How does a protein grip a surface that is both acidic and greasy? The target, a lipocalin family protein from an uncultured Rikenella species, presents strands on which carboxylates lie among aromatic and aliphatic side chains. Covering the nonpolar groups is generally favorable, but a carboxylate stripped of water needs a polar partner in return.

The target sequence is: MTWEVYKTYYADEEGSEWDDEYGVAAGCQSFLIITANGTGAMEDIDEGNKHTTSFTYEIESGYVTITDSYGDTERWTVKSLTDKGLVLESICGNETLAIYYKRIK

The binder is a nanobody, which starts as: QVKLEESGGGLVQAGRSLRLSCAASEHTHGIIALGWFRQAPGKERESVAVIRTRSGRTSYADSVKGRFTISRDNAKKTLYLQMNSLKPEDTAVYYCAALYLFKTRYSSWGQGTQVTVSS

Nothing here is measured in a lab: the structures are predicted, and each effect is judged by a computed score. Numbering is sequential along each chain and follows no antibody scheme. Each design is compared with the parent sequence, the best one so far.

## Position 105

Q: What happens when binder Arg105 changes to Trp in CDR3?

A: Predicted binding is reduced, so Arg stays. The arginine only grazes target Cys92, and the Trp design cannot be placed with confidence. So faint a contact does not explain the loss.

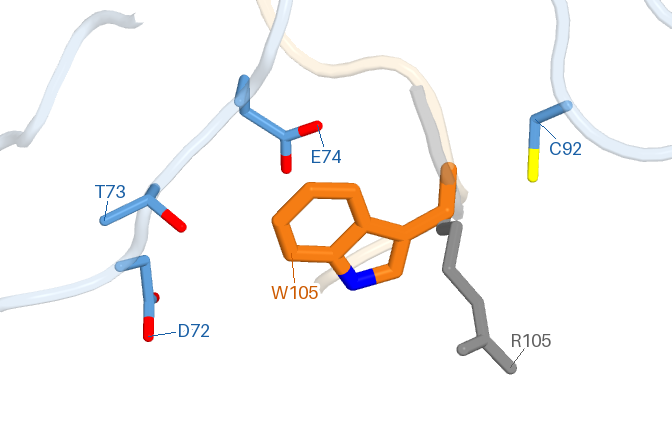
Arg105 (gray) to Trp (orange), overlaid on the parent pose, with target Asp72, Glu74 and Cys92 in blue. Only one of the repeated predictions is pictured each time, with dashes for its possible hydrogen bonds; some don't hold up in repeat predictions, and the text doesn't count them.

## Position 104

Q: How does Thr104 to Ile fare in the binder's CDR3?

A: Predicted binding is essentially unchanged, and Thr stays. Threonine hydrogen-bonds to target Glu74 and touches Ser90. Isoleucine bonds to Glu74 through its backbone and adds packing against target Arg75 and Trp76. The pose also shifts, trading contacts in CDR2, so gains and losses may cancel.

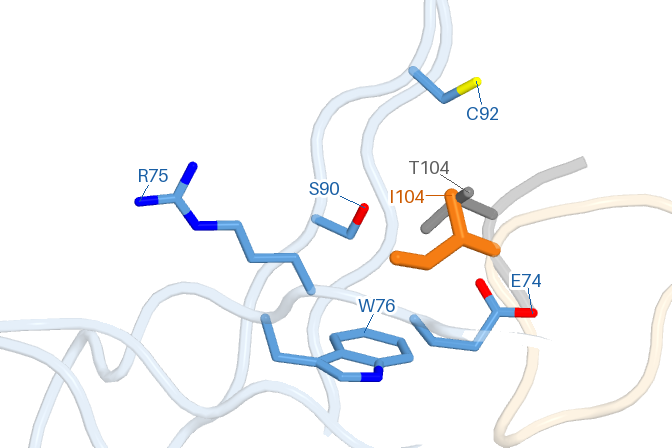
Thr104 to Ile beside target Glu74, Arg75, Trp76 and Ser90.

## Position 57

Q: And Arg57 to Ser, in the binder's CDR2?

A: Predicted affinity decreases, and the substitution is dropped. Arginine lies against target Trp18, whereas the serine design finds no reliable pose. A short polar side chain probably covers the indole ring poorly.

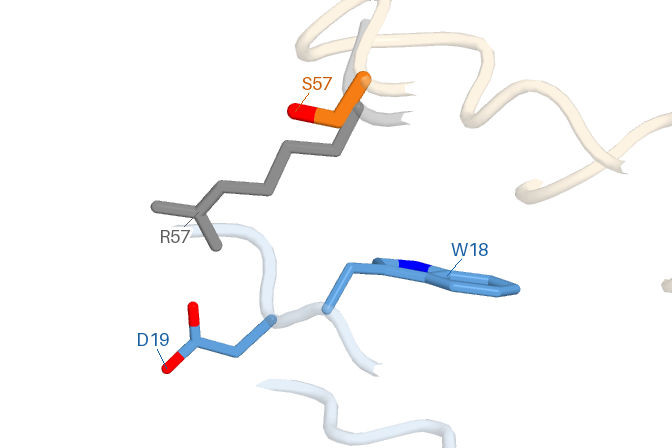
Arg57 to Ser near target Trp18 and Asp19.

## Position 106

Q: What does Tyr106 to Lys do in the binder's CDR3?

A: It is predicted to diminish binding, so Tyr remains. Tyrosine hydrogen-bonds to target Tyr10; with lysine, the binder's placement is uncertain. Even on an acidic target, a positive charge may be unwelcome at a particular spot.

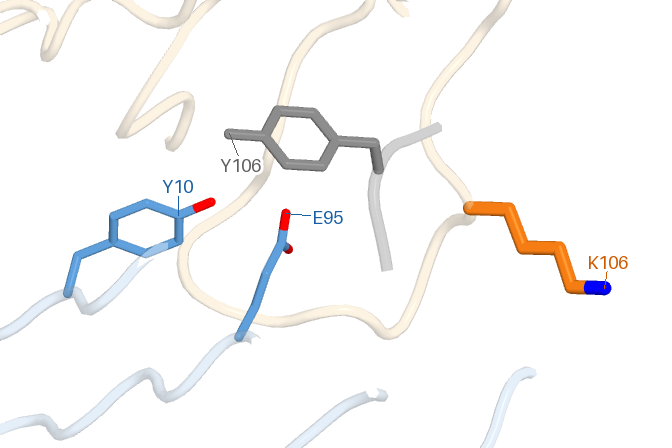
Tyr106 to Lys, overlaid on the parent pose, with target Tyr10 and Glu95.

## Positions 29 and 32

Q: Suppose the binder's CDR1 takes both His29 to Asn and Ile32 to Leu?

A: The score is about level, and neither is kept. Asn29 rests against target Asp46 and His51 as histidine does, adding a hydrogen bond to the Asn49 backbone. Ile32 skims target Asp20 and Tyr22, while Leu32 meets Leu97. Extra contacts need not mean better predicted binding.

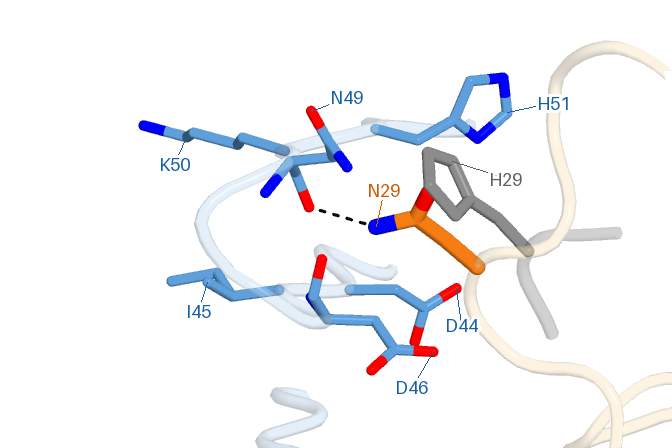
His29 to Asn among target Asp46, Asn49 and His51.

## Positions 52 and 106

Q: What of binder Arg52 to Ala in CDR2, together with Tyr106 to Asn?

A: Predicted binding is about unchanged, so the parent sequence stands. Arg52 contacts target Tyr10 and Trp18 and forms a salt bridge with Asp20; alanine simply sits against Trp18 and Asp20. Asn106 loses the hydrogen bond to target Tyr10. The pose shifts, bringing binder Ala33 to target Trp18 and binder Ser47 to target Asp12, which may compensate.

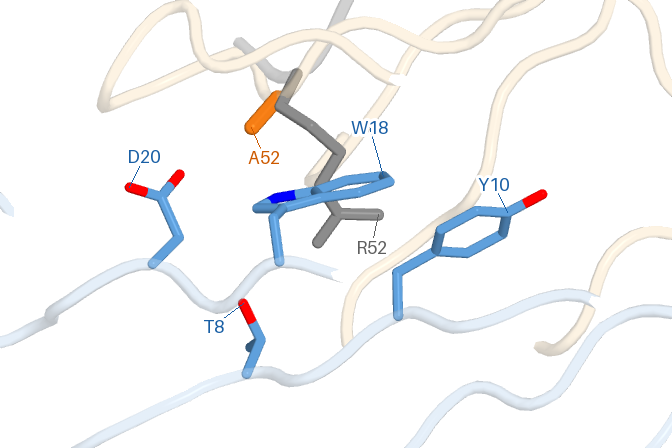
Arg52 to Ala with target Tyr10, Trp18 and Asp20.

## Position 104 again

Q: How does binder Thr104 to Ser compare?

A: The modelled interaction gets weaker, and Thr is retained. Serine keeps a hydroxyl that could bond to target Glu74, yet yields no dependable pose. Since isoleucine is tolerated, the branched shape it shares with threonine seems to matter more than the hydroxyl.

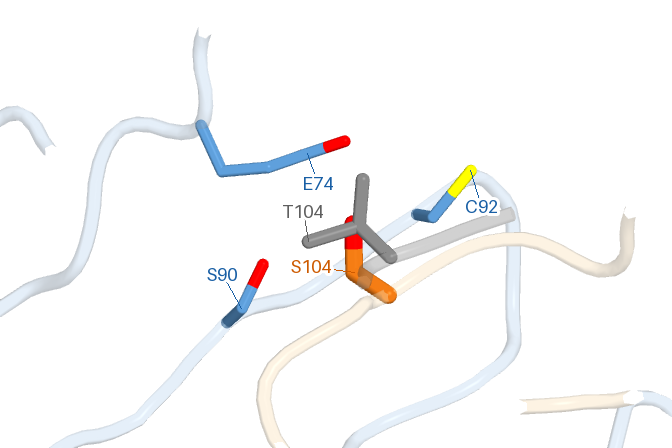
Thr104 to Ser, overlaid on the parent pose, with target Glu74, Ser90 and Cys92.

## Position 52 again

Q: What follows from binder Arg52 to Ser alone?

A: Predicted binding is improved, and this becomes the parent sequence. Serine still touches target Trp18 and replaces the salt bridge to Asp20 with a hydrogen bond. Elsewhere, binder Lys103 gains a salt bridge to target Glu74. A compact donor may satisfy Asp20 while letting the binder settle more comfortably.

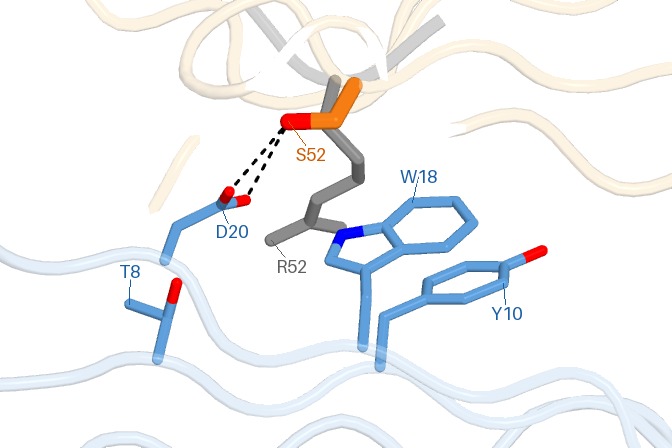
Arg52 to Ser beside target Tyr10, Trp18 and Asp20.

## Position 101

Q: Where does Leu101 to Lys, in CDR3, leave the binder?

A: Predicted affinity decreases sharply, so Leu stays. Leucine nestles against target Tyr22 and Ile99, and the lysine design has no trustworthy placement. The likely cost is burying a charge against a largely nonpolar patch.

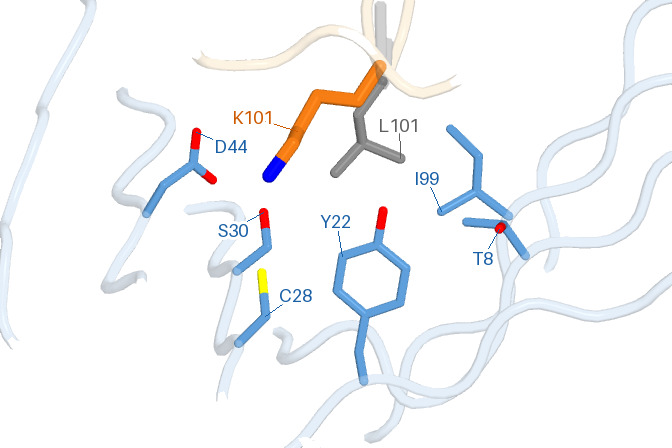
Leu101 to Lys among target Tyr22, Asp44 and Ile99.

## Position 102

Q: Next door in the binder, what does Phe102 to Met bring?

A: It is predicted to boost binding and is carried forward. Phenylalanine contacts target Met42, Ile99 and Tyr101. Methionine keeps the first two, reaches target Ile66 and Leu88, and makes a backbone hydrogen bond to Trp76. A flexible hydrophobic chain may follow this surface better than a rigid ring.

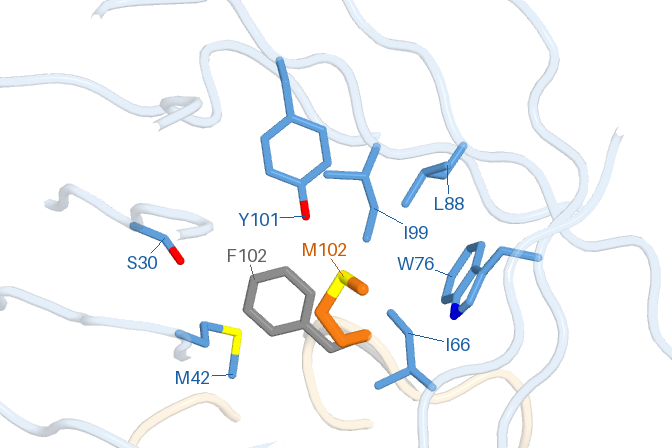
Phe102 to Met with target Met42, Ile66, Trp76, Leu88 and Ile99.

## Position 55

Q: Back in the binder's CDR2, how does Ser55 to Asn do?

A: The design is inferior by the score and is set aside. Serine hydrogen-bonds to target Asp20, whereas asparagine only brushes Asp19, Asp20 and Glu21. Binder Ser59 also loses its bond to target Asp12. The longer amide presumably has a less suitable reach for Asp20.

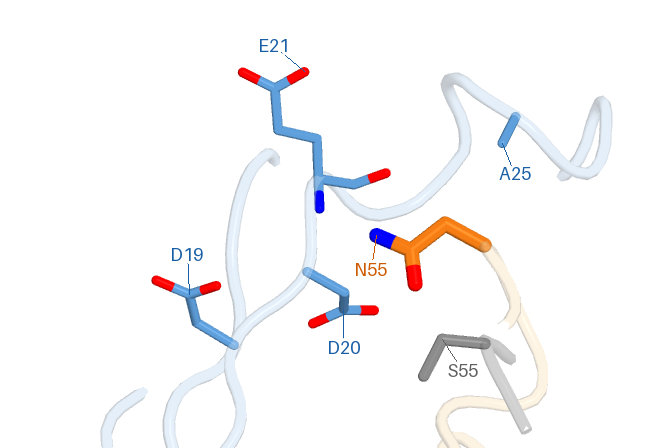
Ser55 to Asn near target Asp19, Asp20 and Glu21.

## Position 106 again

Q: Binder Tyr106 to Phe removes a hydroxyl. With what effect?

A: Predicted affinity increases, and Phe joins the parent sequence. By now tyrosine makes only glancing contact with target Tyr10 and Glu95, while phenylalanine packs against Glu95. A hydroxyl that no longer has a steady partner may cost more to bury than it returns.

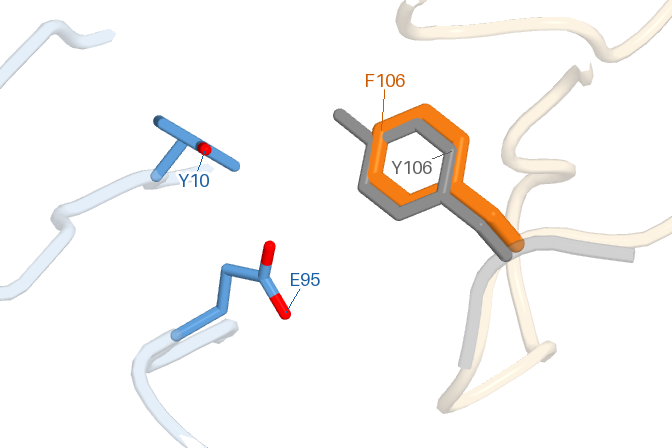
Tyr106 to Phe with target Tyr10 and Glu95.

## Position 33

Q: What about Ala33 to Asp in the binder's CDR1?

A: Predicted binding is greatly reduced, and Ala stays. Alanine has no consistent target contact in this parent sequence, and the Asp design cannot be reliably positioned, so contacts give no explanation. Possibly a carboxylate fits badly near target Tyr10 and Trp18, on an already acidic face.

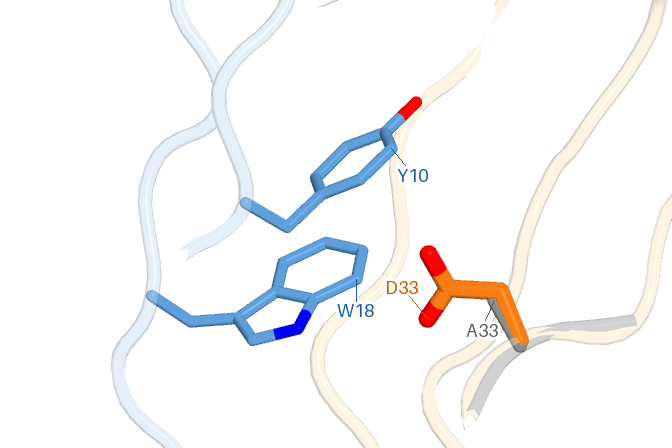
Ala33 to Asp, overlaid on the parent pose, with target Tyr10 and Trp18.

## Position 57 again

Q: How does binder Arg57 to Ile turn out?

A: The modelled interaction gets stronger, and Ile is adopted. It preserves arginine's contact with target Trp18 and adds one with Asp20, while target Asp12 switches its hydrogen bond from binder Ser59 to Ser47. Given the earlier loss with serine, this position appears to need nonpolar bulk more than charge.

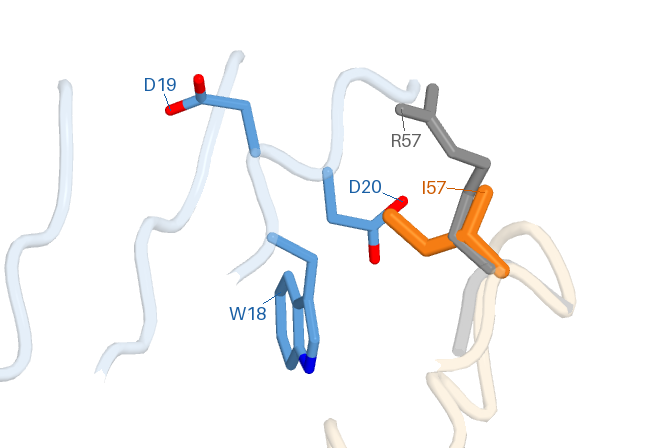
Arg57 to Ile, with the old binder overlaid on the new pose, near target Trp18, Asp19 and Asp20.

## Positions 30 and 50

Q: What if the binder combines Gly30 to Ser in CDR1 with Val50 to Leu in CDR2?

A: The pair is superior by the score, and both are kept. Glycine scarcely reaches target Asp44, whereas Ser30 makes a backbone hydrogen bond to it. Leu50, like valine, lies against target Tyr10 and Trp18, perhaps covering them more fully. Either substitution, or both, could be responsible.

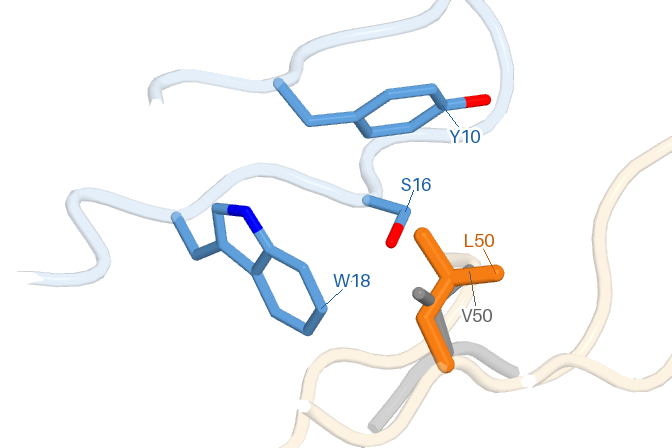
Val50 to Leu beside target Tyr10, Ser16 and Trp18.

## Positions 99 and 101

Q: What comes of Leu99 to Ala with Leu101 to Pro in the binder's CDR3?

A: Predicted binding is reduced, so both leucines remain. Ala99 gives up leucine's contact with target Leu97. Leu101 now sits against target Val5, Met42 and Ile99, but proline merely grazes Met42 and Asp44. The salt bridge from binder Lys103 to target Glu74 also disappears. Lost hydrophobic packing is a plausible cause, though the two substitutions cannot be separated.

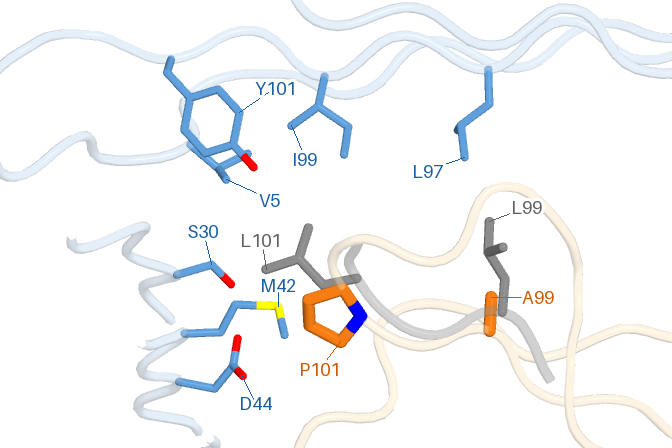
Leu99 to Ala and Leu101 to Pro with target Val5, Met42, Leu97 and Ile99.

## Positions 30 and 51

Q: And binder Ser30 to Lys in CDR1, paired with Ile51 to Leu in CDR2?

A: The modelled interaction gets much weaker, and neither is kept. Lys30 touches and hydrogen-bonds to target His51 but loses the backbone bond to Asp44. Leu51 lacks isoleucine's faint contact with target Trp18. Binder Arg54 also loses its salt bridge to target Asp44, and binder Leu101 leaves target Val5. Disruption around Asp44 may contribute, but neither substitution is tested alone.

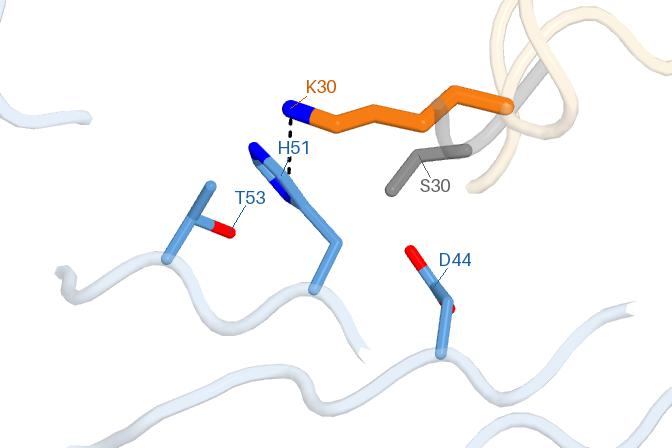
Ser30 to Lys near target Asp44, His51 and Thr53.

## The resulting binder

The best design overall comes from the Gly30 to Ser and Val50 to Leu pair, and also carries Arg52 to Ser, Arg57 to Ile, Phe102 to Met and Tyr106 to Phe. Its predicted binding is far better than that of the start, and its interface is modelled with confidence.

Its sequence is: QVKLEESGGGLVQAGRSLRLSCAASEHTHSIIALGWFRQAPGKERESVALISTRSGITSYADSVKGRFTISRDNAKKTLYLQMNSLKPEDTAVYYCAALYLMKTRFSSWGQGTQVTVSS

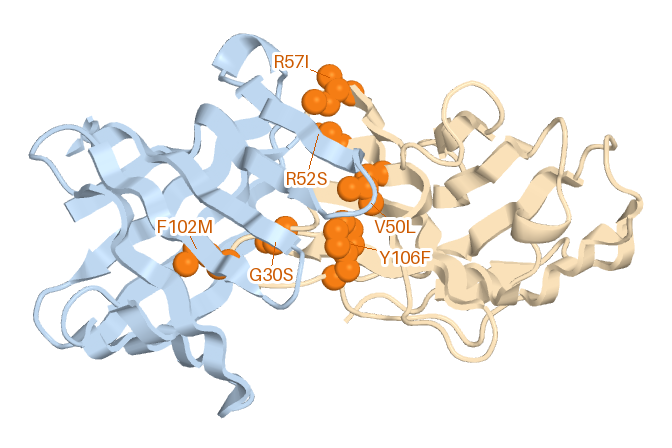
The final complex, with the target pale blue, the binder pale orange and side chains that differ from the start as orange spheres.

## What this target wants

In CDR3, the predictions favor hydrophobic side chains: Leu99 against target Leu97, Leu101 against target Val5, Met42 and Ile99, and a flexible Met102 among target Met42, Ile66, Trp76 and Leu88. Binder Lys103 pairs with target Asp68 and Glu74. A branched residue suits binder position 104, Arg is preferred to Trp at 105, and Phe is the best tried at 106, where it ends up against target Tyr10.

In CDR2, they favor aliphatic cover for target Trp18, supplied by Leu50 and Ile57, and small hydroxyl donors for target Asp20, supplied by Ser52 and Ser55. Target Asp44 is met by binder Arg54 and by the backbone of Ser30 in CDR1.

The predictions disfavor a binder with Lys at 101 or 106, Asp at 33, Ser at 57 or 104, or Asn at 55, as well as the paired changes Ala99 with Pro101 and Lys30 with Leu51. Despite the target's acidity, they do not reward positive charge for its own sake. They favor nonpolar cover on its hydrophobic patches, with polar groups placed where they can reach a carboxylate.